The target is a bacterial DUF2867 domain-containing protein.

Target sequence: MMNTQSFPELSDLLKDCDHVDVKTVESTNDMRAFIAGMLNYAPRWMVFLFRVRGVLARLLGLRHEDSPGPRRWEPDEIPFKKGASLSFFTIYDAKPDRHYIAYARDTHLVGYLAIIAERLPDAVKPWRYHVVTIVKYQHWTGPVYFNVIRPFHHIVVHYMAAAGAKS

Starting binder: SLNYSDEEMAAVLENLEGLIELLDAEEDEDIKRQIRLTIRISLAIYYGISEEFIDEFIEEAGDNDGGSSSAMIASLARILRRHFQ

All structures and outcomes here come from computation, so stronger or weaker binding is a prediction, never a measurement.

## Candidate 1

What does E26Y/I35T/S42D/I45L do to the starting binder?

Prediction: Binding weakens greatly, with no reliable pose. Originally, binder Glu26 hydrogen-bonds to target Tyr159, while Ile35, Ser42 and Ile45 meet hydrophobic target residues. Placing charged Asp42 beside target Phe48 may be costly, but the edits cannot be separated. The starting binder remains the current lead.

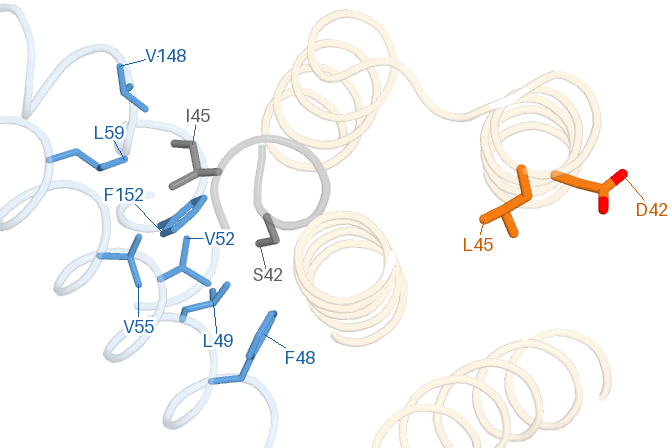
I45L and S42D, overlaid on the earlier pose near target Phe48 and Val52, with old side chains gray, new ones orange and target residues blue. The close-ups each come from a single predicted structure, whose polar contacts are dashed; the description keeps to bonds found in a majority of the models.

## Candidate 2

How does L16F/I45V compare?

Prediction: This pair strengthens binding. On the binder's first helix, Phe16 lies against target Phe48 as leucine did, possibly benefiting from aromatic packing. On the second, the smaller Val45 keeps isoleucine's contacts with target Val52, Val55 and Leu56, and binder Ser42 now reaches Val52. Either edit could be responsible; both enter the current lead.

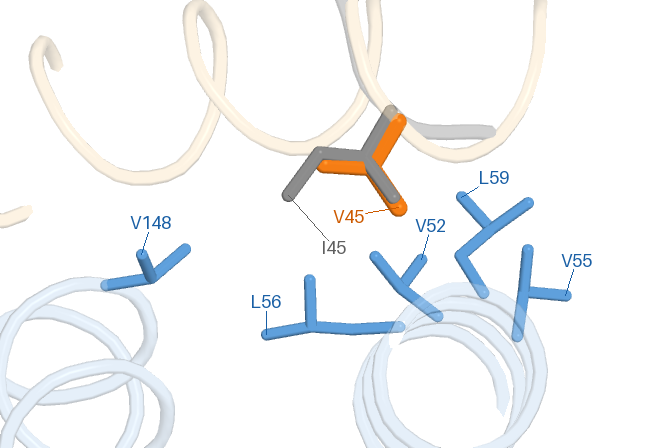
I45V beside target Val52, Val55 and Leu56.

## Candidate 3

What follows from E14V/E26N/I31T/Q34E?

Prediction: Much weaker binding. Binder Val14 loses the salt bridge to target Arg44, and Thr31 only grazes target Tyr159, where isoleucine covered both it and His158. Asn26 preserves the hydrogen bond to Tyr159 and Glu34 adds one to target His154, but these apparently cannot offset the losses.

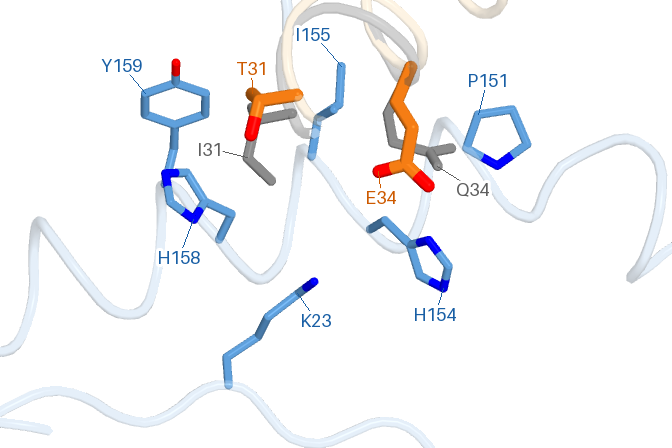
Q34E and I31T near target His154, His158 and Tyr159.

## Candidate 4

What happens with N15Y/Y47W?

Prediction: The pair weakens binding. Binder Tyr15 spreads over target Trp45, Phe48, Leu49 and Val52 but gives up asparagine's hydrogen bond to Arg51. Binder Trp47 and Phe16 both lose contact with Phe48, suggesting that the added bulk displaces existing packing.

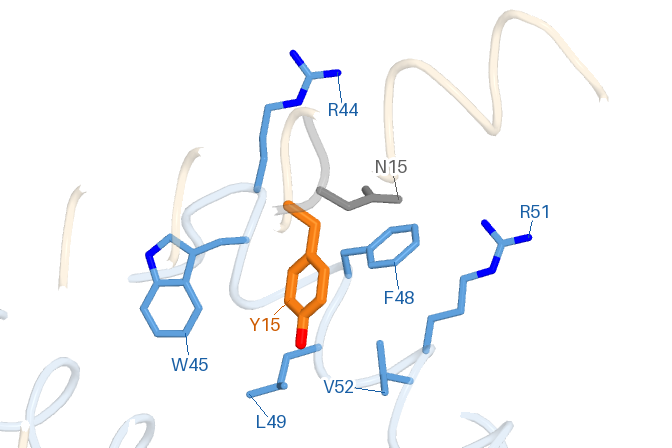
N15Y among target Trp45, Phe48, Leu49, Arg51 and Val52.

## Candidate 5

How does E26I/I35V/T38I/Y46V fare?

Prediction: Binding falls sharply, and the pose becomes uncertain. Binder Ile26 cannot make a side-chain hydrogen bond to target Tyr159. Ile38 may crowd threonine's place among target Leu49, Phe152 and Ile155, while Val35 and Val46 offer less packing surface than their predecessors.

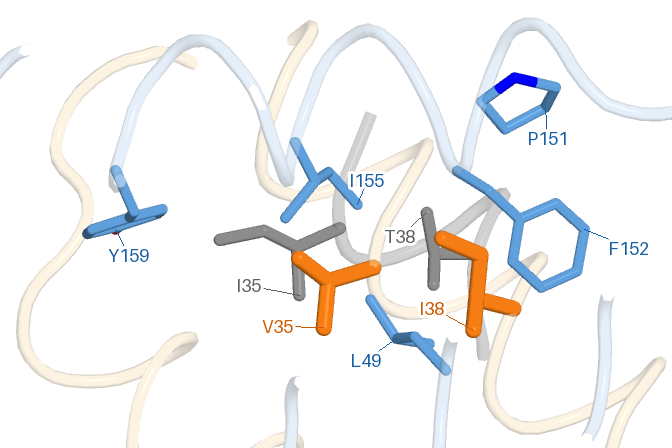
T38I and I35V near target Leu49, Phe152 and Ile155.

## Candidate 6

What is the effect of N15K/I35M?

Prediction: Binding weakens. Binder Met35 keeps target Ile155 and adds Tyr159. However, Lys15 retains only target Phe48, losing the hydrogen bond to Arg51, and binder Tyr46 also leaves Arg51. A positive lysine is plausibly a poor partner for that arginine.

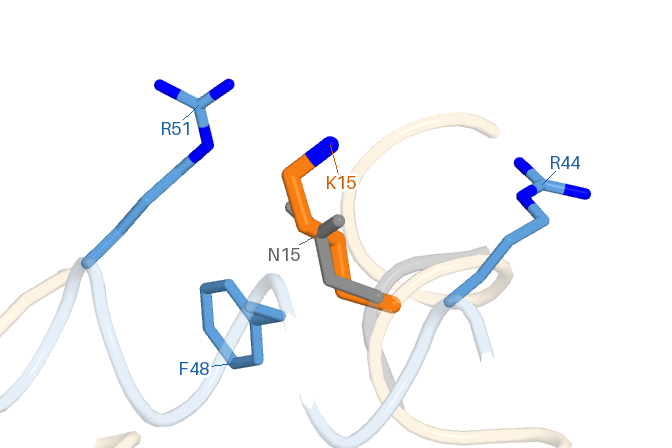
N15K near target Arg44, Phe48 and Arg51.

## Candidate 7

Where does E26N/T38D leave binding?

Prediction: It is far weaker, with no dependable pose. Binder Asn26 could still bond to target Tyr159 in candidate 3, so suspicion falls on Asp38. Burying a carboxylate where threonine met target Leu49, Phe152 and Ile155 should be costly, although the edit is not tested alone.

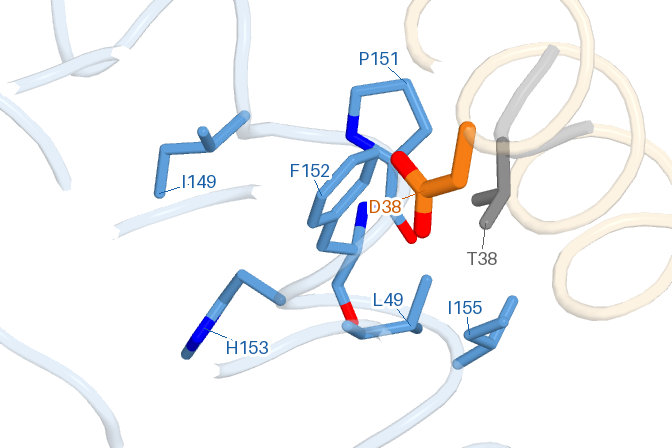
T38D, overlaid on the earlier pose, near target Leu49, Phe152 and Ile155.

## Candidate 8

What does E14D/E26M/L37I/Y47K change?

Prediction: The set weakens binding severely and yields no trustworthy pose. It shortens the binder's acidic partner for target Arg44, removes the carboxylate bonded to Tyr159, reshapes the side chain on Pro151 and swaps a ring beside Phe48 for a charge. Any of these could contribute.

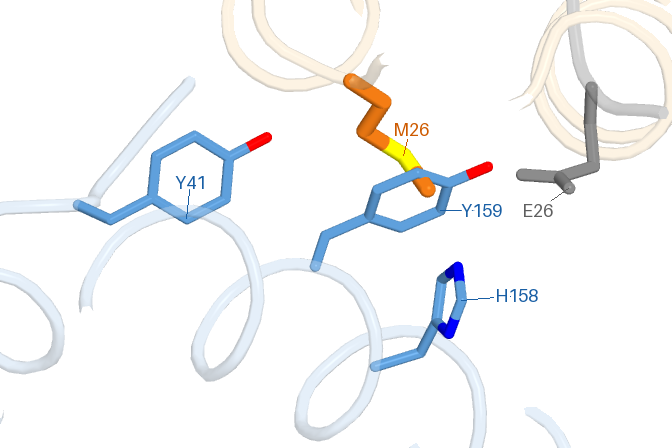
E26M, overlaid on the earlier pose, near target His158 and Tyr159.

## Candidate 9

How does binding respond to F16L/L22I/E26K/Q34K?

Prediction: It weakens greatly, leaving the pose unresolved. Binder Leu16 restores the starting residue, and Ile22 changes the branching of a side chain between target Trp45 and Tyr159. Lys26 and Lys34 add positive charge where the binder met target Tyr159 and His154, which may suit this histidine-bearing helix poorly.

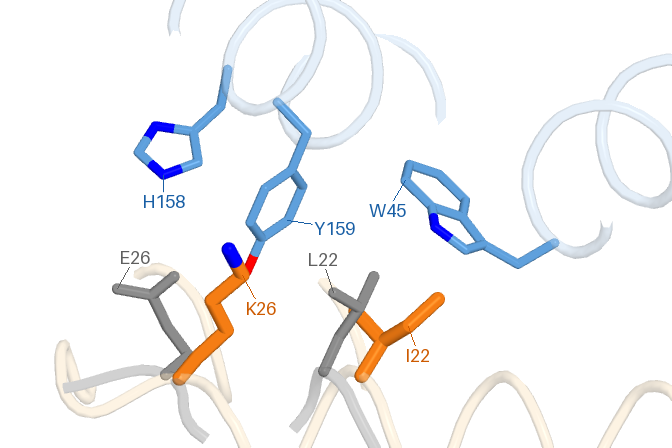
L22I and E26K, overlaid on the earlier pose, near target Trp45, His158 and Tyr159.

## Candidate 10

What comes of E14R/I41V?

Prediction: Binding is essentially unchanged. Binder Arg14 replaces the salt bridge to target Arg44 with a like charge, and Val41 keeps target Phe152 but loses Val148 and Pro151. A new hydrogen bond from binder Thr38 to the Pro151 backbone may compensate, or the lost contacts may matter little. Candidate 2 remains the current lead.

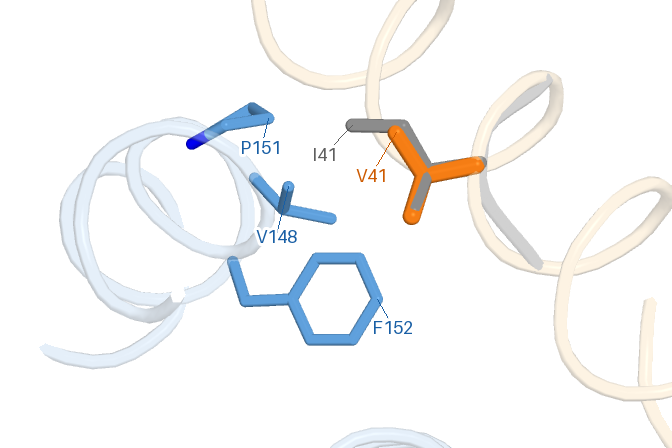
I41V beside target Val148, Pro151 and Phe152.

## Candidate 11

Does L37F/V45A alter binding?

Prediction: Not appreciably. Binder Phe37 rests on target Pro151 as leucine did. Ala45 lets go of target Val52 and Val55 but keeps Leu56, which binder Ile41 now also reaches, perhaps making up for the smaller side chain. Neither edit is kept.

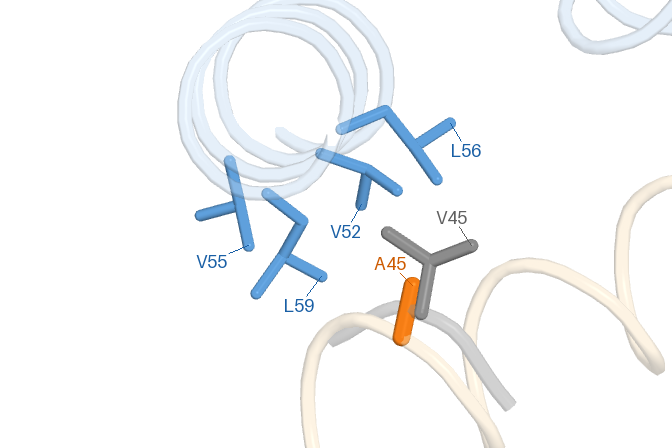
V45A near target Val52, Val55 and Leu56.

## Candidate 12

What results from F16Y/T38G/I41V/S42Q?

Prediction: A large loss of binding. Binder Tyr16 stays on target Phe48, but Gly38 surrenders most of threonine's packing and Val41 retains only target Phe152. Gln42 extends to target Leu49 and Phe152, and binder Asn15 loses its bond to Arg51. Glycine may destabilize the helix, while glutamine pushes a polar amide into a hydrophobic patch.

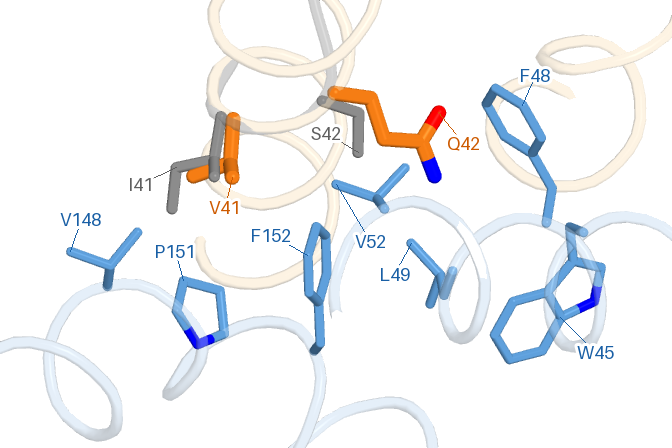
S42Q and I41V near target Phe48, Leu49, Val52 and Phe152.

## Candidate 13

How does L22V/Q34E/T38A/Y47F perform?

Prediction: These edits weaken binding. Binder Val22 keeps leucine's partners, and Glu34 gains a hydrogen bond to target His154. However, Ala38 holds only target Phe152, Phe47 leaves target Phe48, and binder Asn15 and Tyr46 both disengage from Arg51. The losses seem to outweigh the new bond.

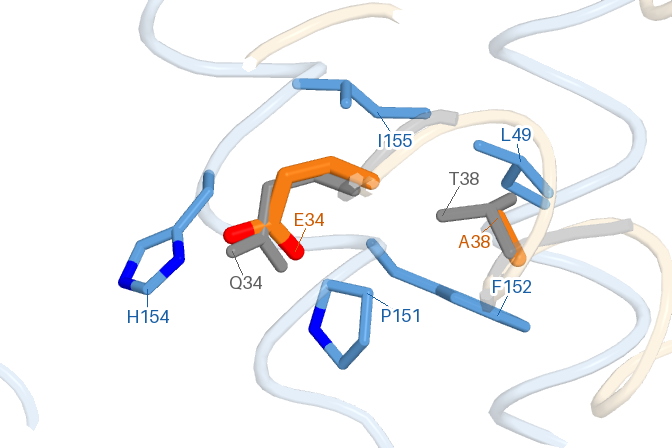
T38A and Q34E near target Phe152, His154 and Ile155.

## Candidate 14

What about Q34L/S42R/V45I/Y47W?

Prediction: Binding is much weaker, and no credible pose emerges. Binder Ile45 worked in the starting design. Leu34 removes a polar group beside target His154 and Trp47 adds bulk, but the likeliest culprit is Arg42, which forces a long, charged side chain into serine's place against target Phe48 and Val52.

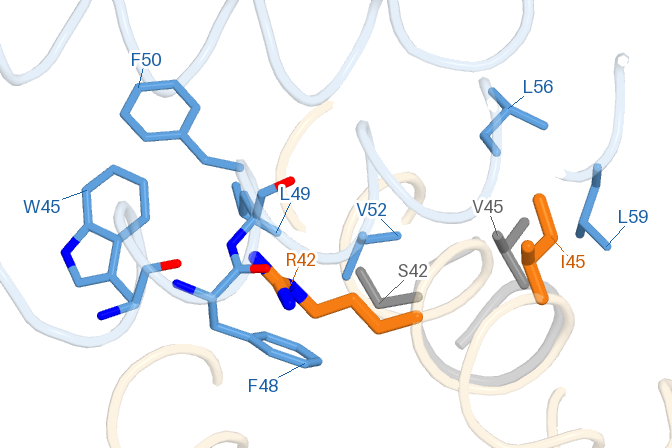
S42R and V45I, overlaid on the earlier pose, near target Phe48, Val52 and Leu56.

## Candidate 15

What does G18P/L37E/T38S/A44S do?

Prediction: The combination strengthens binding. Binder Pro18 packs against target Arg44 and Trp45, where glycine hardly made contact, and binder Leu19 adds target Phe48 and Leu49. Glu37 stays on target Pro151, Ser38 keeps Leu49 and Phe152 but not Ile155, and binder Ser44, like the alanine before it, makes no stable contact. Binder Glu14 loses its salt bridge.

Closer packing along the first helix may explain the gain, though no edit is isolated. All four enter the current lead.

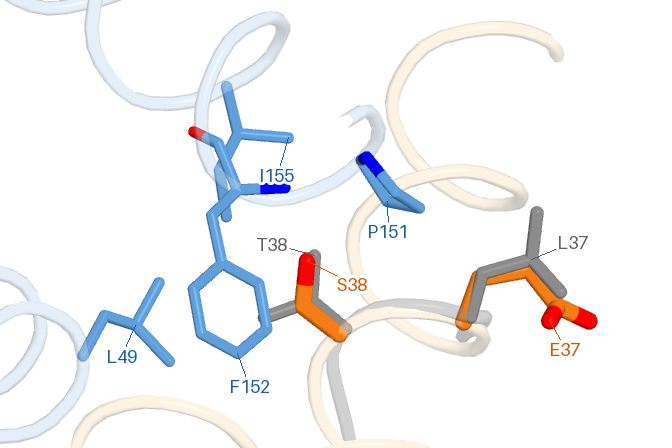
T38S and L37E near target Leu49, Pro151 and Phe152.

## Candidate 16

How does S38Y/I41V/V45L/Y47M compare with the current lead?

Prediction: It weakens binding markedly. Binder Tyr38 adds target Val52 and a hydrogen bond to the Leu49 backbone, yet Val41 loses target Val148, Pro151 and Phe152, and Leu45 keeps only Leu56. Met47 makes no lasting contact. Since I41V was tolerated in candidate 10, the large tyrosine may be levering the second helix out of place.

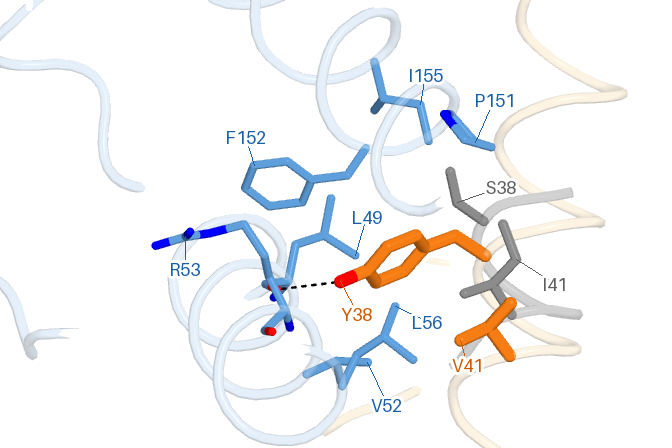
S38Y and I41V near target Leu49, Val52, Leu56 and Phe152.

## Candidate 17

What is the outcome of Y46M/Y47N?

Prediction: Weaker binding. Binder Met46 keeps target Phe48, Val52 and Val55 but loses tyrosine's contact with Arg51. Asn47 has no steady partner, though Tyr47 only brushed Phe48, so losing the ring at position 46 seems the likelier cause.

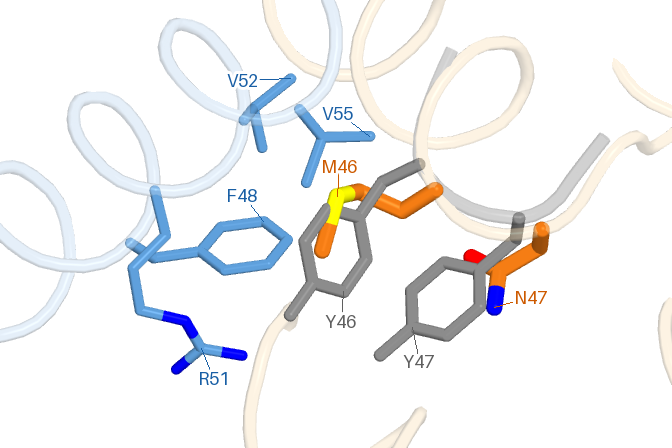
Y46M and Y47N near target Phe48, Arg51, Val52 and Val55.

## What the predictions favor

Candidate 15 is the best design overall, carrying L16F/G18P/L37E/T38S/A44S/I45V. It has a confidently modelled interface and is predicted to bind much more strongly than the starting binder.

Final binder: SLNYSDEEMAAVLENFEPLIELLDAEEDEDIKRQIRESIRISLSVYYGISEEFIDEFIEEAGDNDGGSSSAMIASLARILRRHFQ

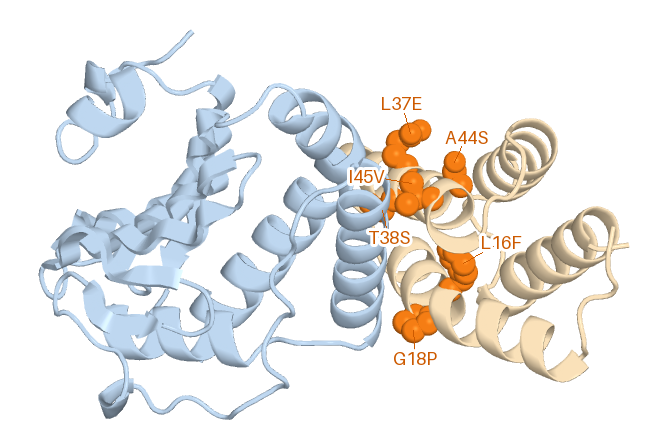
The final complex, with the target pale blue, the binder pale orange and side chains that differ from the start as orange spheres.

The predictions favor close hydrophobic packing across the target's helical face. On the binder's first helix, Phe16, Pro18, Leu19 and Leu22 cover target Trp45 and Phe48. On the second, Ile31 and Ile35 meet target Ile155, His158 and Tyr159, while Ile41 and Val45 lie against Phe152 and Leu56, respectively, with some tolerance for smaller side chains.

Binder positions 38 and 42 appear to need small, uncharged residues: serine or threonine at 38, and serine at 42. At the edges, the predictions favor binder Asn15 and Tyr46 against target Arg51, and Glu26 bonded to target Tyr159. Every candidate replacing Glu26 fares much worse, although each carries other edits. Binder position 37 is permissive, and the salt bridge from Glu14 to target Arg44 appears dispensable.

The changes to avoid, judging from these combined edits, are charge or bulk at binder positions 38 and 42, glycine at 38, and replacements that give up the contacts with target Arg51 or Tyr159.